The target is a DUF3027 domain-containing protein from Actinomycetota, or possibly one domain of it: MVVLPGPDSLIAPEWVEYRDRILPEDIQPGVIVPSILDDTRLAPGVHSLIHDEELDPMQVFDLGLSRARVLSIEGRDQASKRWYAGDSGPNALIAQSAPKPCQTCGFFLPIAGSLRASFGVCANAIAPDDARVVSVDHGCGAHSEATVK

The starting design was a 90-residue minibinder: SRLKRLFKLFLKRYKEAKENPNDPEIQRRFRNQFKEFLREAEKLLPGDPEAMRFVRVMLEIIDKMSIFEIRDKIVEYRGGLINILKFIYQ

Folding the sequences together gives this model.
């Protein structure tokens, strides 16, 4: 997990770049995690695309081609396994008592790309999973089509 | 290079196809342009297994899926596309 420096680190009298403000003692669990150069959860992108003025930047971004590194197949598979097994997946207690799955909920916003068939973000302000990734077969009592007997 | 020009045309047609999902002429032009790009990549990068996987998958699905499903497949298999773009842009 990457943790940003606290507010006191950002309030220094002179503004300096974030990288230049990190001291060796700041690198510790729960505060700062060093970047991993050969992280198998990431695949390299193509930096030169962002400097070609003839390319439409919105299409380059839409296809995920504007970043130095992007999520690899391994990174995607590892994340989806964690999400599916967690509290926002189908086996959560709240999902097992839900009247209907998130797939049929009007507040369900599918994730673009290869995960769209399996995951989305909940947009219901009163739901326990508001602003969180949920599987299509997750659910909760705040389903948009829930019926109260 | 020809591959670079075809990639730029692919992006232009892709944008048009997303903006006009129900226009069969625009959809056909995008798919034909994408096939032309894919065939040129196949010719130039036959020894790159990720690039060839992208080409093969895209050619299989391009006439069977909507523009939005094609987008999802491009993103899913983009490891091969990235290798093609590295060849173009180094």
């Amino acid at each position: 997990m990457v943790v940003l420096p606290g507010p006191d680190s950002l309030i220094a009298p002179e503004w300096v770049e974030y990288r230049d403000r990190i001291l060796p003692e700041d690198i510790q669990p729960g505060v700062i995690v060093p970047s991993i150069l050969d992280d198998t959860r990431l695949a390299p992108g193509v930096h030169s695309l962002i400097h070609d003025e003839e390319l439409d930047p919105m299409q380059v971004f839409d296809l995920g081609l504007s970043r130095a590194r992007v999520l690899s197949i391994e990174g995607r598979d590892q994340a989806s396994k964690r999400w599916y097994a967690g509290d926002s997946g189908p086996n959560a207690l709240i999902a097992q008592s839900a009247p209907k799955p998130c797939q049929t909920c009007g507040f369900f916003l599918p994730i673009a790309g290869s995960l769209r068939a399996s995951f989305g973000v909940c947009a219901n302000a009163i739901a326990p999973d508001d602003a969180r990734v949920v599987s299509v077969d997750h659910g909760c009592g705040a389903h948009s089509e829930a019926t109260v007997k | 290079s020809r591959l670079k020009r075809l990639f730029k045309l692919f992006l232009k047609r892709y944008k048009e196809a997303k903006e006009n999902p129900n226009d069969p002429e625009i959809q056909r032009r995008f798919r034909n342009q994408f096939k032309e790009f894919l065939r040129e990549a196949e010719k130039l990068l036959p020894g790159d297994p990720e690039a060839m996987r992208f080409v093969r998958v895209m050619l299989e699905i391009i006439d069977k899926m909507s523009i939005f499903e094609i987008r999802d497949k491009i993103v899913e298999y983009r490891g091969g596309l990235i290798n093609i773009l590295k060849f173009i842009y180094q």

The binder met the site with two helices. Helix 1 lay along the target's L55, Q59 and L63, offering lysines to its acidic D52, E54, D56 and D62. Helix 4 ran from the target's S114 and R116, past L63 and L65, to the loop carrying V46. Every structure and binding outcome here was computed, and none was measured.

The first mutant combined R53E and V75P. The binder's R53 had no steady target contact, while V75 rested on the target's L63. The predicted verdict was a loss, with no reliable pose. Proline lacks the amide hydrogen a helix needs, so it may have disturbed helix 4, though R53E cannot be excluded.

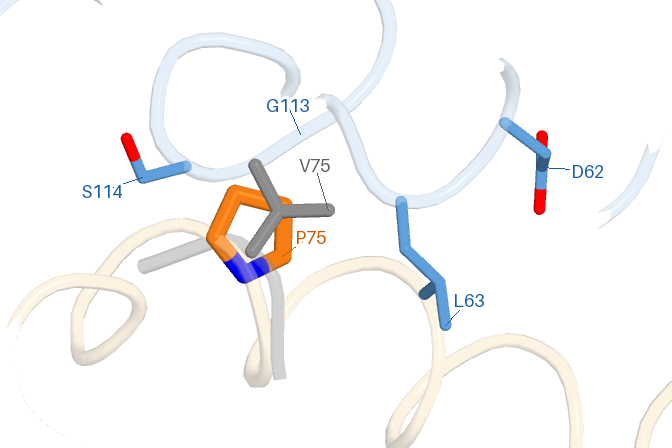
V75P, overlaid on the earlier pose near target D62, L63 and S114, with the old side chain gray, the new one orange and target residues blue. Dashes in these pictures mark polar contacts in a single prediction; the text follows the consensus of the predictions, so the two can differ.

Next came Y14F, R53M and L85F. Y14 had touched the target's Q59 and L63 and hydrogen-bonded to D62, L85 had touched target L65, and R53 lay outside the interface. The modelled interaction lost strength against the starting design, and its placement became uncertain. Phenylalanine lacks tyrosine's hydroxyl, so losing the bond to D62 is one plausible cause.

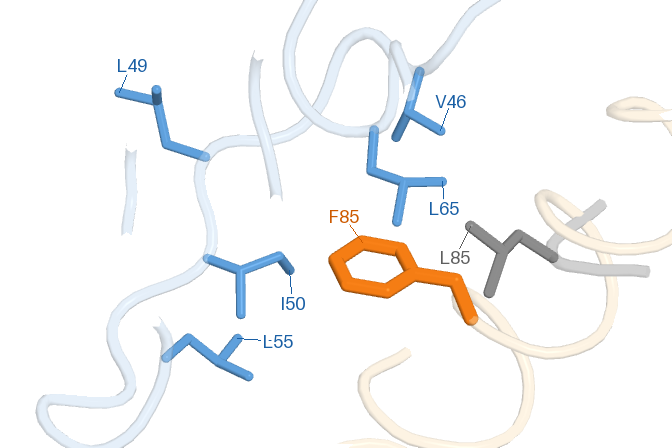
L85F beside target V46, L49, L55 and L65.

Another mutant carried F7H, K18L and R78F. F7 had leaned on the target's L55, K18 had bonded to target Q59 and D62, and R78 had contacted target G64 and V70, hydrogen-bonding to the G64 backbone. In short, binding was predicted to be worse. No convincing complex emerged, perhaps because leucine and phenylalanine cannot replace those polar bonds.

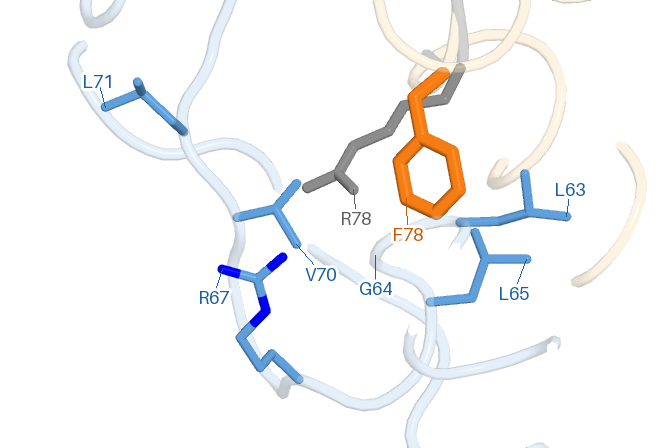
R78F, overlaid on the earlier pose near target G64, R67 and V70.

F10H, R71E and L85Q changed residues that had, respectively, touched the target's L63, bonded to its D62 and touched its L65. Predicted binding worsened, and the pose was unresolved. Glutamate could have repelled D62, while the other substitutions put polar groups against leucines.

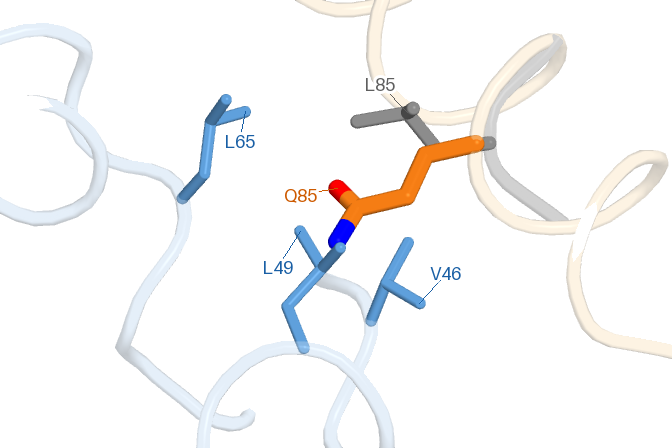
L85Q, overlaid on the earlier pose near target V46, L49 and L65.

F10Y and E76R replaced side chains resting on the target's L63 and S114. According to the model, the pair decreased binding and left no trustworthy pose. The new arginine may have been unwelcome near the target's own R76, although the added hydroxyl at binder position 10 could also have mattered.

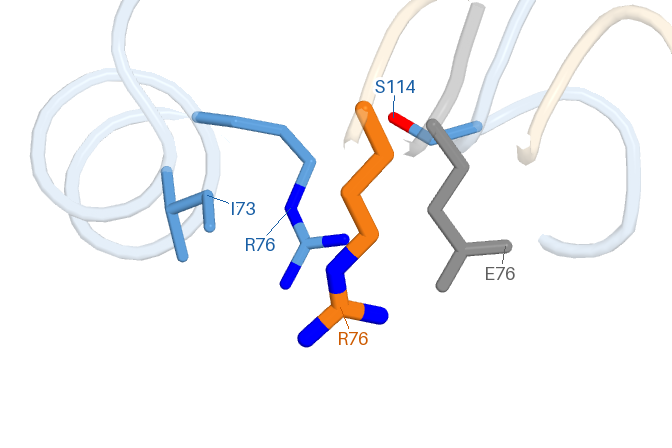
Binder E76R beside target I73, R76 and S114.

F7H, K8E and F10M all fell in helix 1. F7 and K8 had touched the target's L55, K8 had also formed salt bridges with target D52 and E54, and F10 had touched target L63. The substitutions rendered the binder less potent in the prediction, with no clear placement. Turning a lysine into an acid beside an acidic loop is a likely contributor.

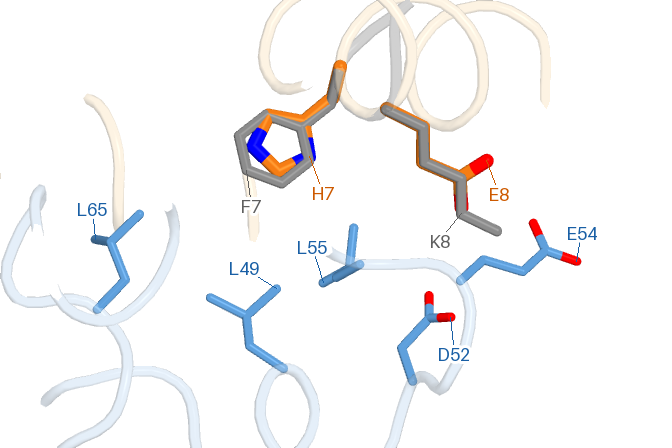
F7H and K8E, overlaid on the earlier pose near target D52, E54 and L55.

Then came E76H and R78V. The binder's E76 had touched target S114, and R78 had reached target G64 and V70 while sitting close to the like-charged R67. The computed verdict was neutral, so the starting design stayed. H76 hydrogen-bonded to the target's R76 and S114, whereas V78 only grazed its L63 and L65. The histidine's new bonds may have offset those lost with the arginine.

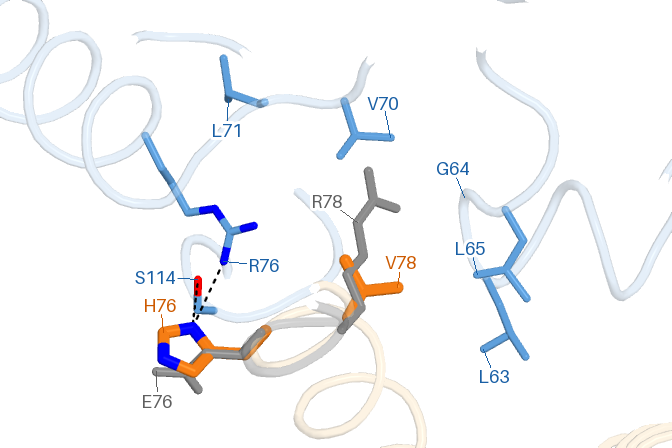
R78V and E76H among target L63, G64, L65, R76 and S114.

F7H, V75P and L85F were then combined, at positions that had rested on the target's L55, L63 and L65. The predicted interaction weakened, and no dependable pose was found. Proline in helix 4 was again a suspect, but all of these substitutions had appeared in other losing mutants.

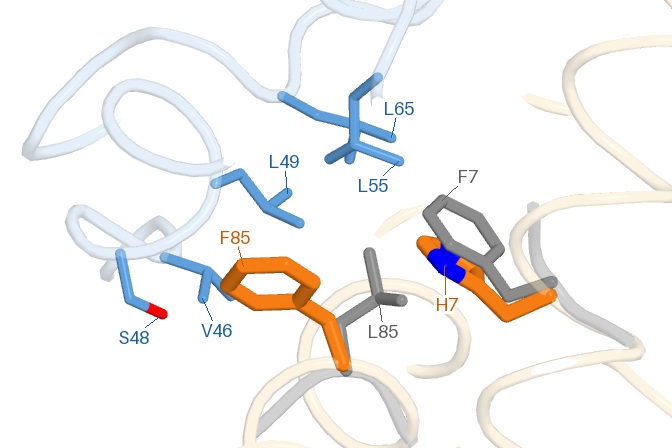
L85F and F7H, overlaid on the earlier pose near target V46, L55 and L65.

The next mutant held K8H, I74F and E76Y. K8 had paired with the target's D52 and E54, I74 had touched target L63, and E76 had touched target S114. The short version was that the model predicted weaker binding, without a settled pose. Mostly neutral histidine would make poorer salt bridges, and the new rings on helix 4 may have crowded the interface.

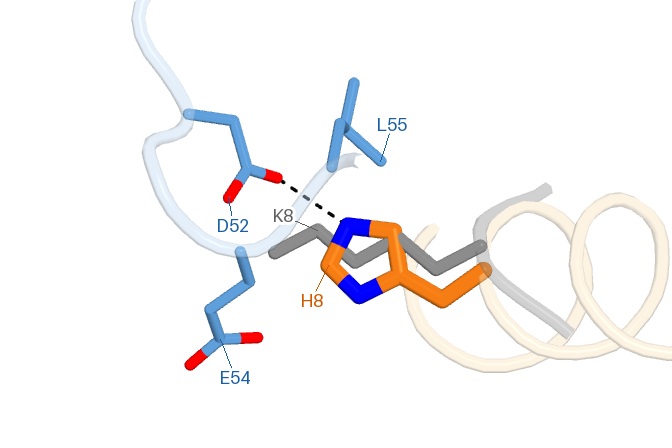
K8H beside target D52, E54 and L55.

L11Q, R53V and R78K altered a leucine lying on the target's L55, an arginine outside the interface, and the arginine bonded to the target's G64 backbone. Binding was expected to worsen, and the model could not place the binder reliably. Lysine keeps the charge but not arginine's broad hydrogen-bonding head, and glutamine is less hydrophobic than leucine, so either might have contributed.

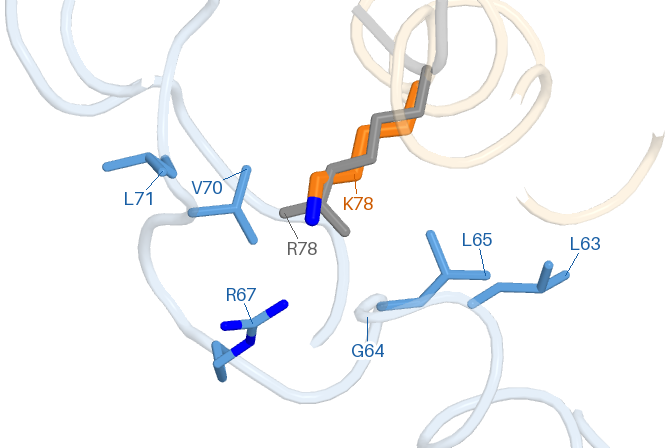
R78K beside target G64, R67 and V70.

S66D and R71Q followed. S66, in a binder loop, had no steady target contact, while R71 had formed a salt bridge with the target's D62 and a hydrogen bond to its backbone. According to the model, binding increased greatly, and this became the best design so far. Q71 still hydrogen-bonded to D62, D66 made no steady contact, and the pose shifted. The binder's K4 gained a salt bridge to target E54, and L11 gained packing and a backbone hydrogen bond with target Q59. Meanwhile K8 let go of target D52 and L55, and F10 left target L63. A shorter, neutral partner for D62 may have let the helices settle differently, but neither substitution was tested alone.

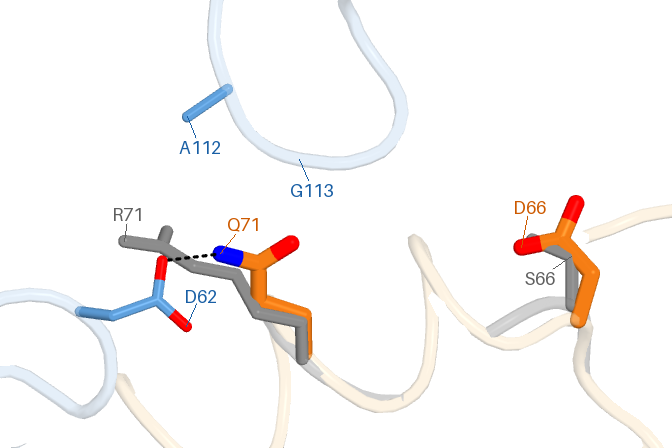
R71Q and S66D near target D62, A112 and G113, with the old binder overlaid on the new pose.

On that new background came R78E and K86A. R78 now lay against the target's V46, G64 and V70 and hydrogen-bonded to the backbone of its G64, R67 and A68, while K86 bonded to target S48. The pair rendered the binder far less potent in the prediction, with no credible pose. Glutamate cannot donate hydrogen bonds to backbone carbonyls, and alanine's side chain cannot bond to serine, which probably explains much of the loss.

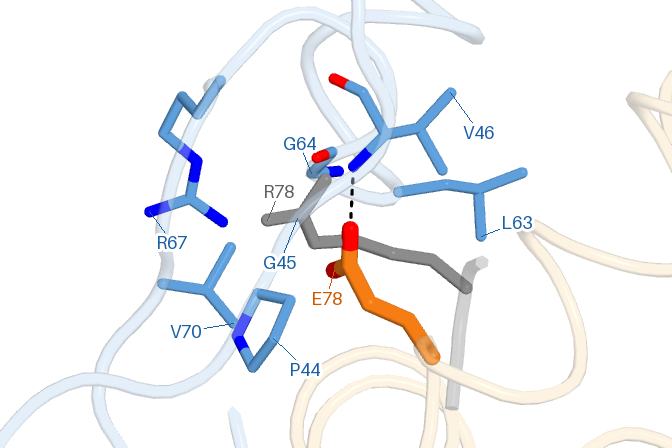
R78E beside target V46, G64, R67 and V70.

F7T, F68L and L81F came next. F7 had touched the target's L55, F68 had covered target G113, S114 and R116, and L81 had touched target L65. The predicted verdict was a loss. T7 made no steady contact, L68 kept G113 and R116 but lost S114, and F81 still met L65. The smaller side chains at binder positions 7 and 68 presumably covered less surface.

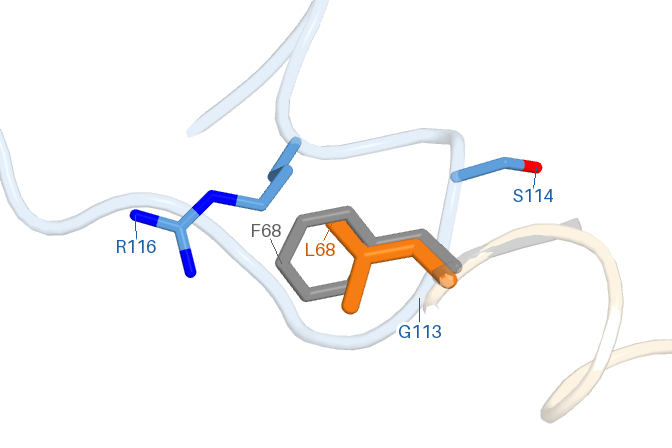
F68L beside target G113, S114 and R116.

D72S, V75T and E76D clustered on helix 4. D72 had formed a salt bridge with the target's R76 and hydrogen bonds with its S114, V75 had touched target L63 and V70, and the binder's E76 had touched target I73. The modelled interaction lost a great deal of strength against the best design so far, and the pose was uncertain. Serine cannot keep that salt bridge, and all three replacements suit a helix rather poorly.

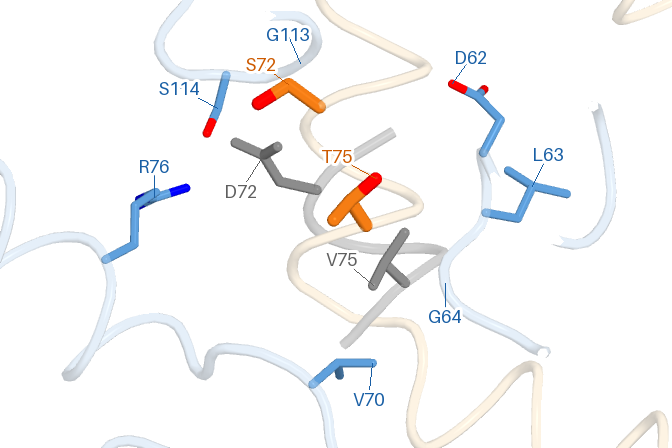
D72S and V75T among target L63, V70, R76 and S114.

F68M, D72F and I74V changed the ring over the target's G113, S114 and R116, the acid paired with target R76, and an isoleucine on target L63. In short, binding was predicted to be much worse, with no reliable complex. Losing D72 was common to this mutant and the previous one, which suggests that its polar bonds mattered without proving it.

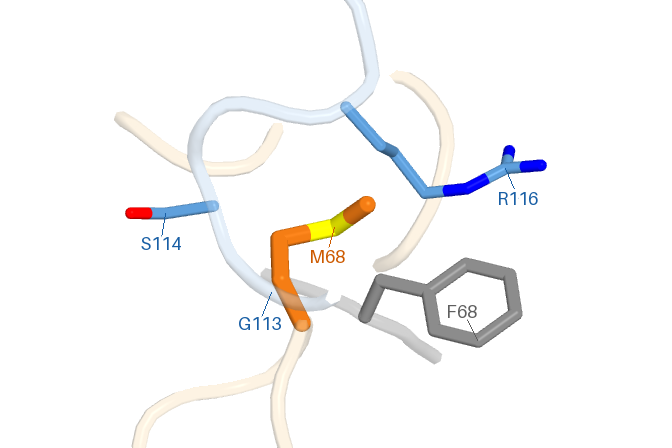
F68M beside target G113, S114 and R116.

Another mutant joined E69R, I82L and K86V. E69 had brushed the target's S114, I82 had rested on target V46 and L65, and K86 had bonded to target S48. Predicted binding worsened sharply. R69 still only brushed S114, L82 kept V46 but traded L65 for the target's S48 and I50, and V86 merely grazed I50. Elsewhere, the binder's L81 gained target L63 as I74 lost it, and Y89 gained a hydrogen bond to target D52. The missing S48 bond may have contributed, but these contacts hardly explain so large a drop.

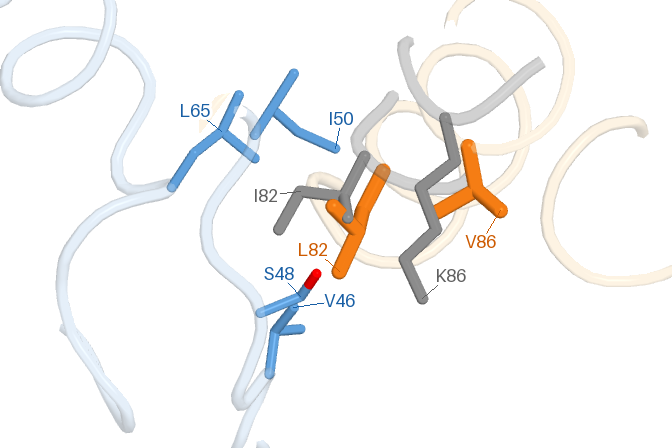
I82L and K86V among target V46, S48, I50 and L65.

Then came V75Q, K86E and Y89L. V75 had touched the target's L63 and V70, K86 had bonded to target S48, and Y89 had rested on target D52 and L55. According to the model, binding increased, and the substitutions were kept. Q75 still touched L63 and added a hydrogen bond to the target's D62 backbone. E86 bonded to both target H47 and S48, while L89 retained only D52. The binder's D72, K73 and E76 also gained packing on target R76, I73 and S72, respectively. Long, helix-friendly polar side chains probably helped by adding hydrogen bonds, though the credit cannot be divided.

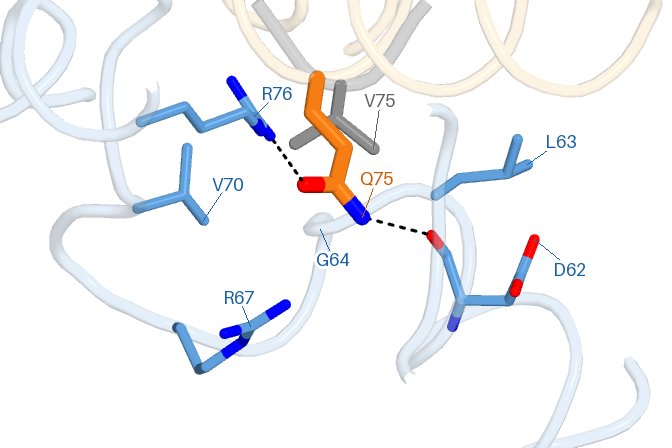
V75Q among target D62, L63, G64 and V70.

That mutant was the best overall. It carried S66D, R71Q, V75Q, K86E and Y89L, had a confidently modelled interface, and was predicted to bind far better than the start: SRLKRLFKLFLKRYKEAKENPNDPEIQRRFRNQFKEFLREAEKLLPGDPEAMRFVRVMLEIIDKMDIFEIQDKIQEYRGGLINILEFILQ

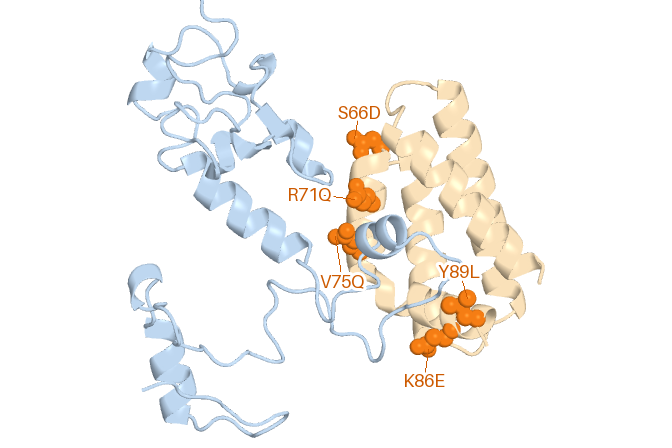
The final complex, with the target pale blue, the binder pale orange and the changed side chains as orange spheres.

So what does this target want? Substitutions always came in groups, which makes each preference an inference. On binder helix 1, the predictions favor lysines at 4, 8 and 18 facing the target's E54 and D62, with F7 on target L55 and Y14 bonded to D62. On helix 4, they favor nonpolar residues at 74, 81, 82 and 85 against the target's L63, L65, V46 and I50, and an aromatic ring at 68 over its G113, S114 and R116.

Around that packing, they favor specific polar partners: glutamines at binder positions 71 and 75 for target D62, aspartate at 72 for target R76 and S114, arginine at 78 for the backbone around target G64, and a hydrogen-bonding side chain such as glutamate at 86 for target H47 and S48. They argue against proline in helix 4, acids at 8, 71 or 78, smaller residues at 7 and 68, and nonpolar replacements at 72 or 86.